Mutations in a minibinder designed against a cobalamin-binding protein

The starting design was a 65-residue minibinder that lay with its first and third helices against a cobalamin-binding protein from Oscillibacter sp. The target sequence may represent one domain of that protein.

Target sequence: MAAASGEPETDILTQIAGALARGQQKRMLTLCRQALAQGVAPQDILSGGLIQGMNRLGEDFSANRAFVPEMLMAARCMTAALAELKPLMTGEAGQTVGRACIGTVRGDMHDIGKNLVKIMLEGSGVEVVDLGVDVTPEQFVETAQRESCRIIACSSLLTTTMQEMRRVVALAEEKGIRDRVKIFVGGAPISQSFCDEIGADVYTEDAAAAARAAVEALNRA

Starting binder sequence: SREEKIERLKEQTKEFLKFTDEQTEAFFDALEDPSKFDENAEIIGSPEIKALFFIMRYIFRKLSQ

Computed backbone of the complex, before any changes:
């Protein structure tokens, strides 16, 4: 059986991973669209294609086959793929397990990690209100009130901006919703000890873990 | 060695992104320990640089364990 695009007998997600690791943006996007046309869920494209491609890039770096040019091209691929997948994650099926709001905290403009979490949550049946980046504590809490979100998911890439999460916790208490929401914290500088220190509910180290924890929290209510 | 690979990454980052030595050191210090990142640095202002930082951070965390 003849293989697609240069490799015999590999599944389309593995081909996406290879294209991302090699910086082949046009080919990778074509494969993503083909996977979507074949009925592959956007969440599976993310986890089995894009994340797998990043793991392969790490292996290539370990083996001295990849350095900054490859990493930069992979970063461009990731950005382009997320831009195409994000709109496909906005559909609302009948029953959802619950609703979450998500954002990157005030002063922080990093959105790739937040977007990965959003995609995984939506793929797990969680309805997501995406606040974007540079989100104030007031925006988090007011949105959770207005949209009846049971989860407030805060993301940060910077140590200085992660302190905004303290204000989210404090404000949720001041507004009287603390007992009705679960406050999730995540991002590169975040740790379990920081989560505990600020009185947040859940620390998650990656997007898949965040989605699993969210579903568990929503189902336990 | 890991140290030689990191120095090569620094050289390439400086070359490809036109970073100064100071910007390069700040970028790589933040990859090792985000608490050392200086918000005044212009390094993470563009979407391209943010994406590169994310990729490198992801790879470094995976390789450290």
């Amino acid at each position: 059986m003849a293989a697609a695009s240069g490799e015999p007998e590999t599944d389309i997600l593995t081909q996406i991973a290879g294209a991302l690791a090699r910086g082949q943006q046009k080919r990778m996007l074509t494969l993503c669209r083909q996977a979507l046309a074949q009925g592959v869920a956007p969440q599976d494209i993310l986890s089995g294609g894009l994340i797998q491609g990043m793991n392969r890039l790490g292996e290539d770096f370990s083996a001295n086959r990849a350095f900054v040019p490859e990493m930069l091209m992979a970063a461009r691929c990731m950005t382009a793929a997320l831009a195409e997948l994000k709109p496909l994650m906005t559909g609302e099926a009948g029953q959802t397990v619950g609703r979450a709001c998500i954002g990157t905290v005030r002063g922080d403009m990093h959105d790739i990690g937040k977007n990965l979490v959003k995609i995984m949550l939506e793929g797990s049946g969680v309805e997501v209100v995406d606040l974007g980046v540079d989100v104030t504590p007031e925006q988090f809490v007011e949105t959770a009130q207005r949209e009846s979100c049971r989860i407030i998911a805060c993301s940060s890439l910077l140590t200085t901006t992660m302190q905004e999460m303290r204000r989210v916790v404090a404000l949720a208490e001041e507004k009287g919703i603390r007992d009705r929401v679960k406050i999730f914290v995540g991002g590169a500088p975040i740790s379990q000890s920081f989560c505990d220190e600020i009185g947040a509910d859940v620390y998650t180290e990656d997007a898949a873990a965040a989605a699993r924890a969210a579903v568990e929290a929503l189902n336990r209510a | 060695s890991r140290e030689e690979k990191i120095e090569r990454l620094k050289e390439q980052t400086k070359e490809f992104l036109k970073f100064t030595d100071e910007q390069t050191e700040a970028f790589f210090d933040a990859l090792e320990d985000p608490s050392k990142f200086d918000e005044n640095a212009e390094i993470i202002g563009s979407p391209e640089i943010k994406a590169l930082f994310f990729i490198m951070r992801y790879i470094f965390r995976k390789l450290s364990q």

Binder helix 3 ran across a largely nonpolar helical surface that included target M54, M71, L72, A75 and I112. Helix 1 covered the neighbouring stretch from target F61 to P69, and a binder loop reached target L158 and T159. All structures and changes in binding were predicted by computation, and none was checked experimentally. Each step made one mutation in the binder and was compared with the parent, the best design up to that point.

1. K62G ranked far worse than the parent. Binder K62, near the end of helix 3, had only grazed target N55, yet the variant could not be placed on the target with confidence. So slight a contact did not explain the result. Glycine favors helices poorly and may have loosened this end of the binder.

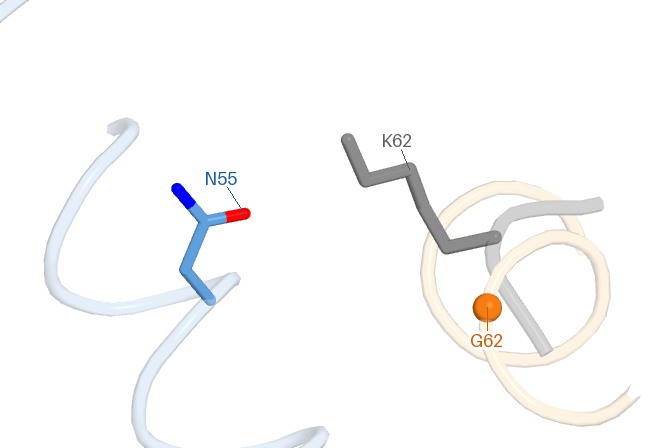
K62G beside target N55, with the old side chain in gray, the new one in orange and the target in blue. In every panel, a dashed line is a polar contact in that particular model; some don't hold up in repeat predictions, and the text doesn't count them.

2. L9V left predicted binding essentially unchanged, and leucine was retained. In helix 1, binder L9 had rested against target F61, F67, V68 and M71, of which the shorter valine reached only F61 and V68. Elsewhere, packing against target L157 and L158 was lost, while binder E48 gained packing with target R76. Position 9 apparently tolerated a somewhat smaller nonpolar residue.

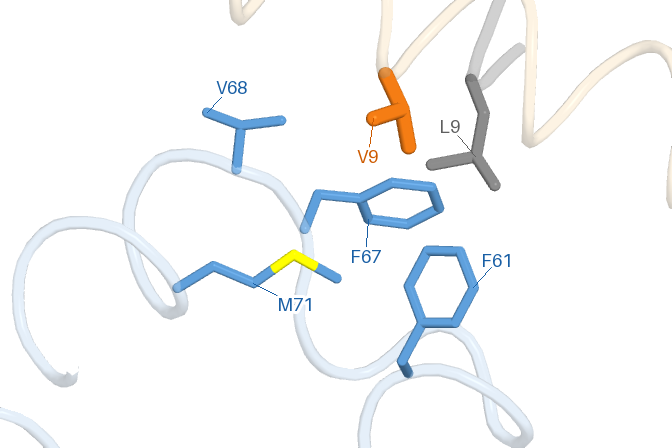
L9V with target F61, F67, V68 and M71.

3. K5R was predicted to weaken binding greatly. Binder K5, in helix 1, had hydrogen-bonded to the backbone of target F61 and S62 and lain against both residues and F67. The arginine variant had no reliable pose. Since the positive charge was preserved, the site probably depended on the reach and compact amino group of lysine.

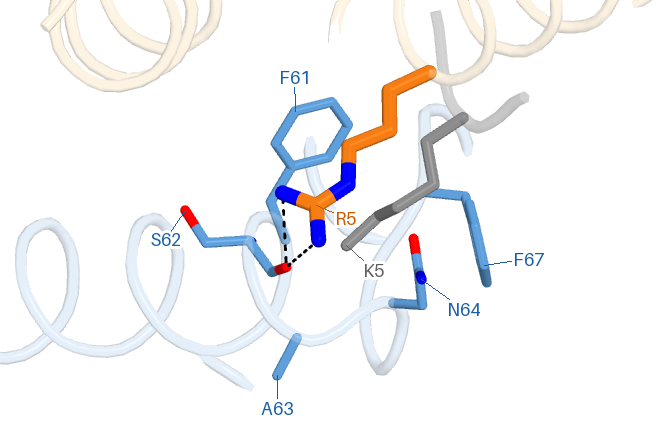
K5R with target F61, S62, A63, N64 and F67.

4. I55V ranked better, and the variant became the parent. In the middle of helix 3, isoleucine had contacted target M54 and A75. Valine kept both and also met target M71. Both side chains are nonpolar and beta-branched, so being one carbon smaller may have let valine settle more comfortably against the target helices.

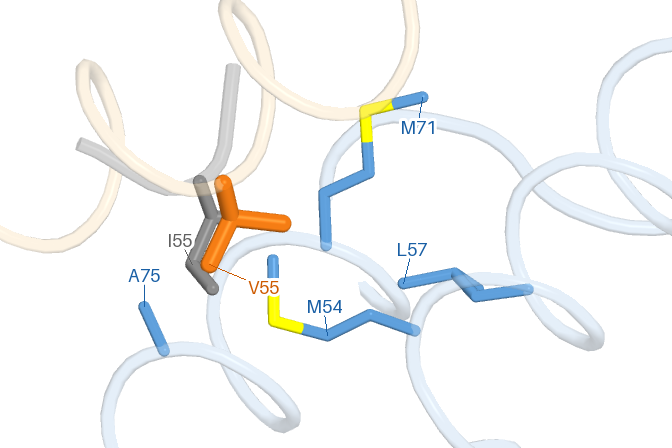
I55V among target M54, L57, M71 and A75.

5. K5L reduced predicted binding relative to the I55V parent. Leucine still touched target F61, but gave up the lysine's hydrogen bonds to target N64 and the F61 and S62 backbone, along with its packing against N64 and F67. Several other contacts shifted, and binder R8 left target F67. A purely nonpolar side chain seemed unable to replace a hydrogen-bond donor here.

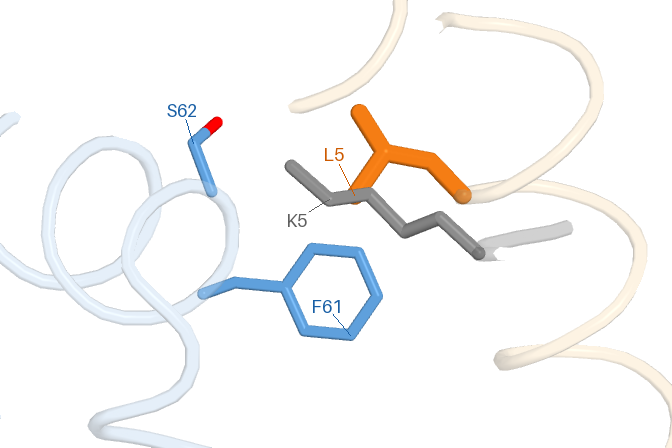
K5L near target F61 and S62, with the parent binder superimposed on the new pose.

6. Y58F ranked worse. Binder Y58, in helix 3, had lain against target M54 and N55 and formed a hydrogen bond with N55. Phenylalanine retained only the M54 contact, although binder F16 newly touched target V68. The two side chains differ only by a hydroxyl, which suggested that the polar link to target N55 was useful.

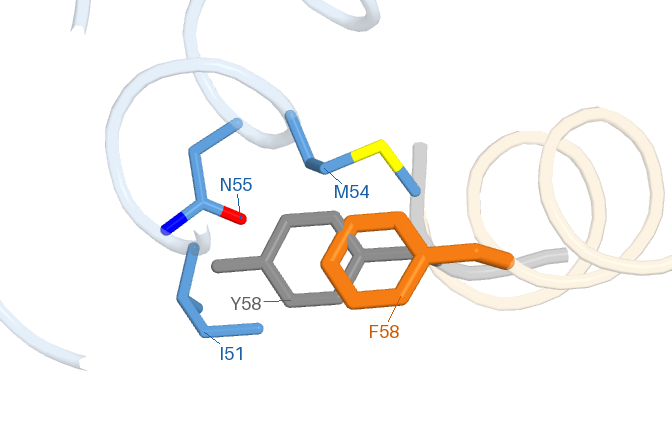
Y58F with target I51, M54 and N55.

7. L52V sharply reduced predicted binding. The leucine had extended from helix 3 onto target M71 and L72, and with valine no dependable model of the complex emerged. Valine is shorter and branches closer to the backbone, so it may have fallen short of this nonpolar patch or suited the helix less well. The benefit of a smaller residue at binder position 55 did not extend to its neighbour one turn away.

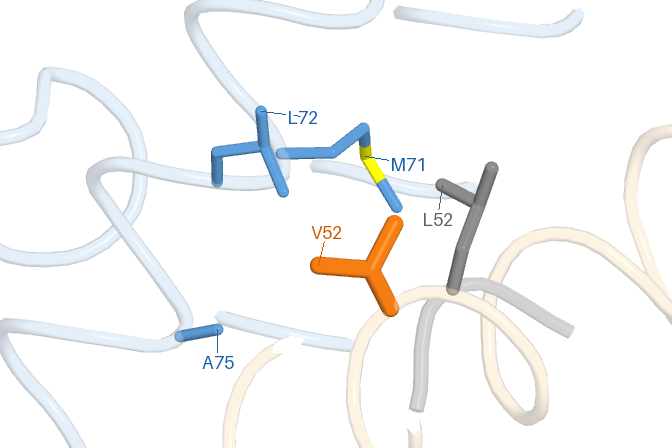
L52V facing target M71, L72 and A75.

8. Q12F ranked far below the parent. Binder Q12, in helix 1, had contacted target V68 and P69 and hydrogen-bonded to the V68 backbone. Phenylalanine touched the same residues without that bond, and binder K5 and R8 both lost contact with target F67. The ring probably left a backbone polar group without its partner and may also have displaced helix 1.

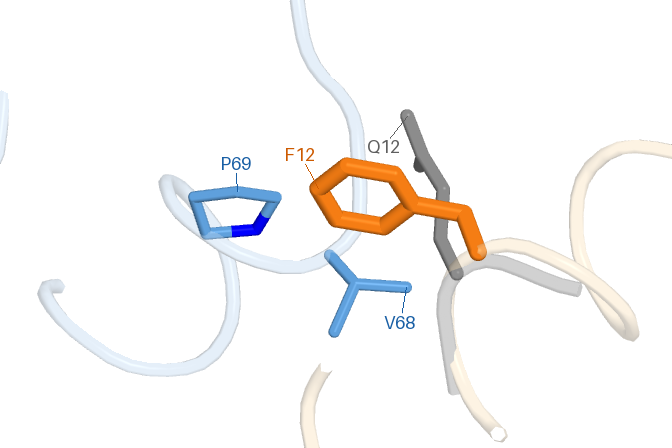
Q12F at target V68 and P69, with the parent binder superimposed on the new pose.

9. E48W was predicted to weaken binding substantially. Early in helix 3, binder E48 had leaned on target L72 and formed a salt bridge with target R76. The placement of the variant was uncertain. Loss of the charge pair and crowding by the large indole ring were both plausible causes, and this step could not separate them.

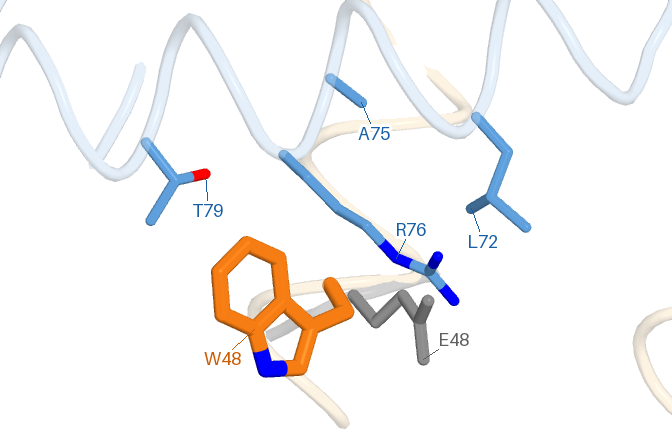
E48W with target L72, A75, R76 and T79, the variant being overlaid on the parent's pose.

10. K50E improved predicted binding and was carried forward, giving the parent I55V+K50E. The helix 3 lysine had rested on target H110 and L157. Glutamate instead lay against target H110 and I112 and hydrogen-bonded to the backbone of D111 and I112. Backbone NH groups are good partners for a carboxylate, which may have outweighed repulsion from the nearby target D111 side chain. The binder loop also engaged further, with hydrogen bonds from the backbones of F37 and I44 to target T159 and H110, respectively, while binder F60 lost contact with target F61.

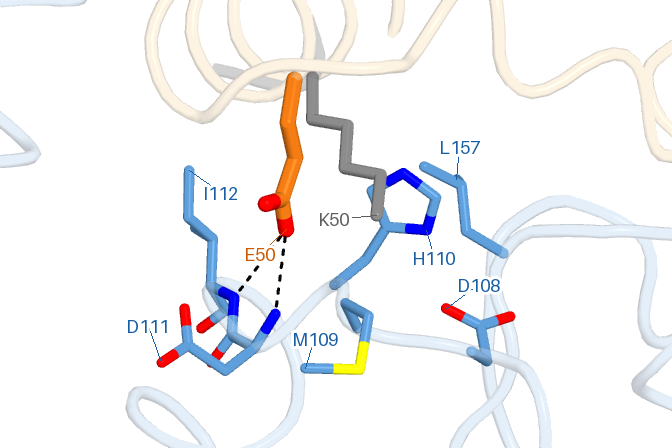
K50E with target D108, M109, H110, D111, I112 and L157.

11. F60Y ranked far worse than the new parent. Neither residue at this helix 3 position held a persistent contact with the target. In helix 1, however, binder K5 lost its hydrogen bonds to the backbone of target F61 and S62, while binder R8 formed bonds to target F61 and N64. The added hydroxyl may have acted indirectly, by altering how the binder's helices sat together.

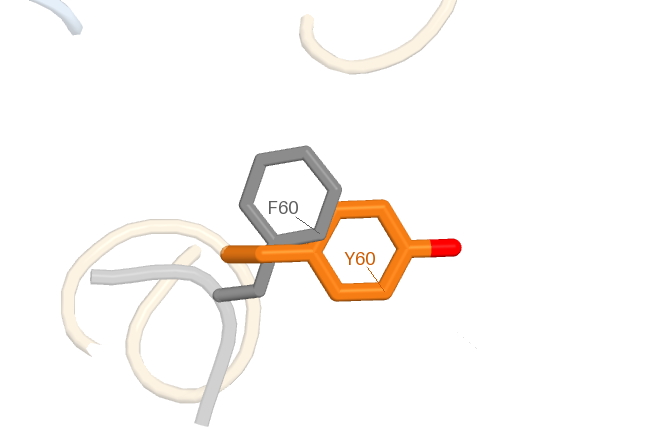
F60Y, with no target residue near enough to be drawn.

12. K18G made no appreciable difference to predicted binding and was not kept. Neither lysine nor glycine at this loop position engaged the target consistently, which probably accounted for the tolerance. Binder V55 lost its contact with target M71 at no evident cost, a reason not to credit that contact alone for the gain in step 4.

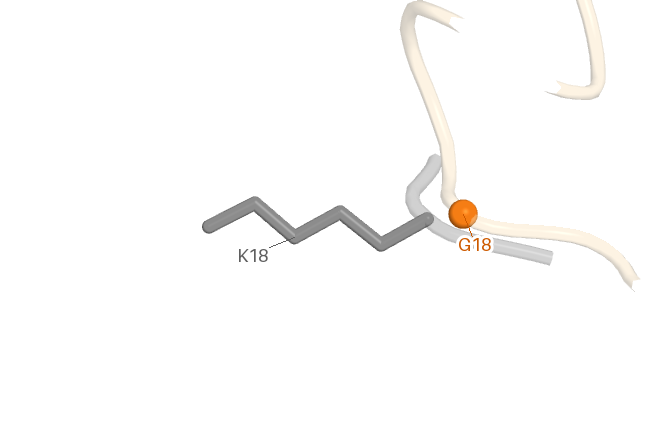
K18G, with no target residue within drawing range.

13. A41K greatly reduced predicted binding. This loop residue made no lasting target contact before or after the mutation. Nearby, binder I44 lost its packing against target H110, and binder F37 gained packing against target L157. A long, charged side chain may have reshaped the loop, but these modest changes did not explain the size of the effect.

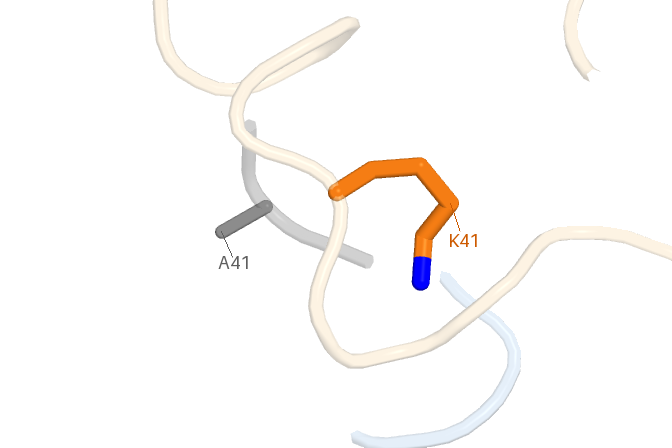
A41K, with the parent binder superimposed on the new pose and no target residue close enough to show.

14. D38S ranked about level with the parent, which was retained. Aspartate and serine at this loop position each only brushed target T159 and T160. The negative charge therefore appeared to contribute little at this edge of the interface.

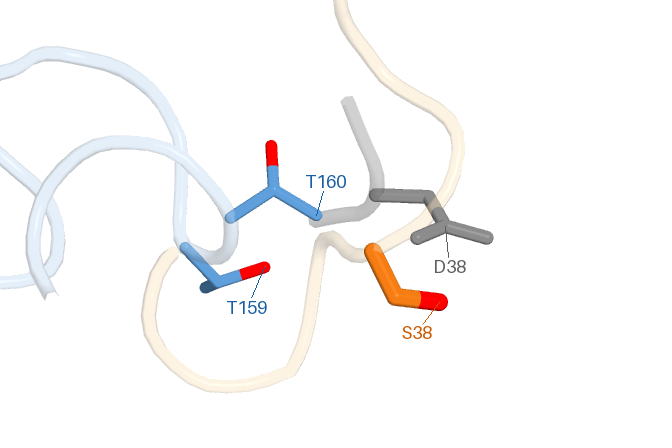
D38S next to target T159 and T160.

15. With R61K, predicted binding was about the same, and arginine stayed. Binder R61, late in helix 3, had formed a salt bridge with target E205, which lysine scarcely reached. The bridge seemed to add little, as is common for charge pairs that compete with water, although the variant did keep a positive charge in the area.

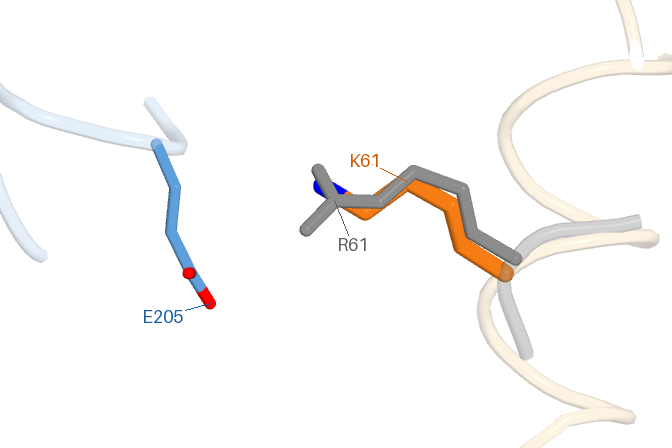
R61K opposite target E205.

16. K5E was predicted to weaken binding severely. Glutamate made only a glancing contact with target F61 and formed none of the lysine's hydrogen bonds to target F61, S62 and N64. Binder L9, I44 and V55 also lost packing. A carboxylate cannot donate hydrogen bonds to backbone carbonyls. Together with K5R and K5L, this suggested a need for a donor with the particular shape of lysine.

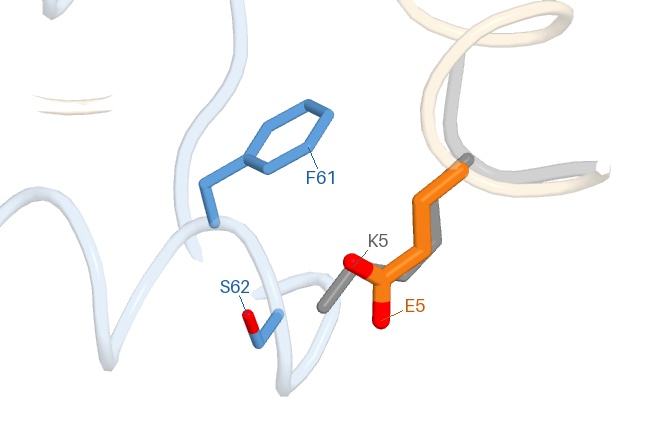
K5E near target F61 and S62, with the parent binder superimposed on the new pose.

17. F54G ranked much worse. From helix 3, the ring of binder F54 had nestled against target M54, I112 and L116, and without it no convincing bound arrangement was found. Glycine probably left this hydrophobic site unfilled and may also have destabilized the middle of the helix.

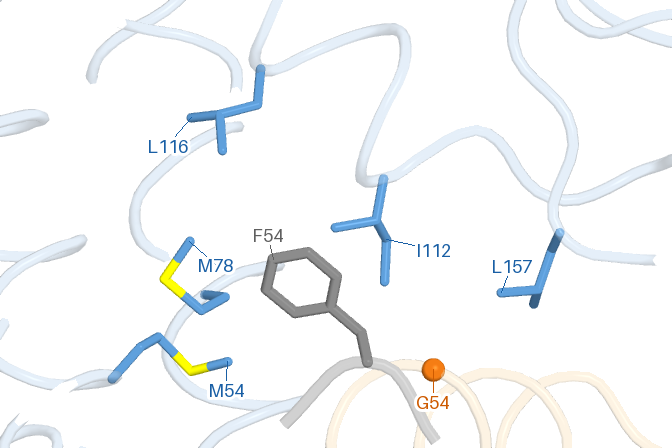
F54G among target M54, M78, I112, L116 and L157.

The best design overall was I55V+K50E. It ranked far better than the starting design, and its interface was predicted with confidence.

Final binder sequence: SREEKIERLKEQTKEFLKFTDEQTEAFFDALEDPSKFDENAEIIGSPEIEALFFVMRYIFRKLSQ

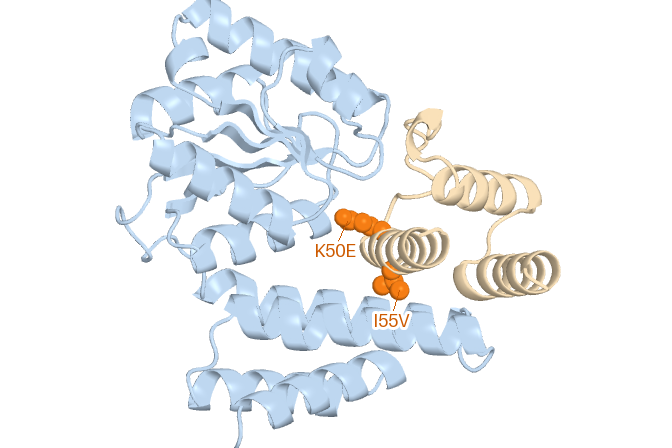
The final complex, with the target in pale blue, the binder in pale orange and the side chains of I55V+K50E as orange spheres.

The predictions favored a closely fitted nonpolar face on binder helix 3: leucine at 52 against target M71 and L72, phenylalanine at 54 against target M54, I112 and L116, and the compact valine at 55 beside target A75. Around that face they favored polar groups matched to specific partners. These were glutamate at 50 for the backbone of target D111 and I112, glutamate at 48 for target R76, and tyrosine at 58 for target N55. On helix 1, lysine at 5 and glutamine at 12 were preferred, both bonding to the target backbone.

Binder positions 9, 18, 38 and 61 tolerated the substitutions tried, without predicted gain. The predictions argued against replacing binder K5 even with arginine, putting bulky aromatics at 12 or 48, shrinking 52 or 54, and removing the hydroxyl at 58. They also disfavored lysine at 41, tyrosine at 60 and glycine at 62, so having little contact with this target did not make a position safe to change.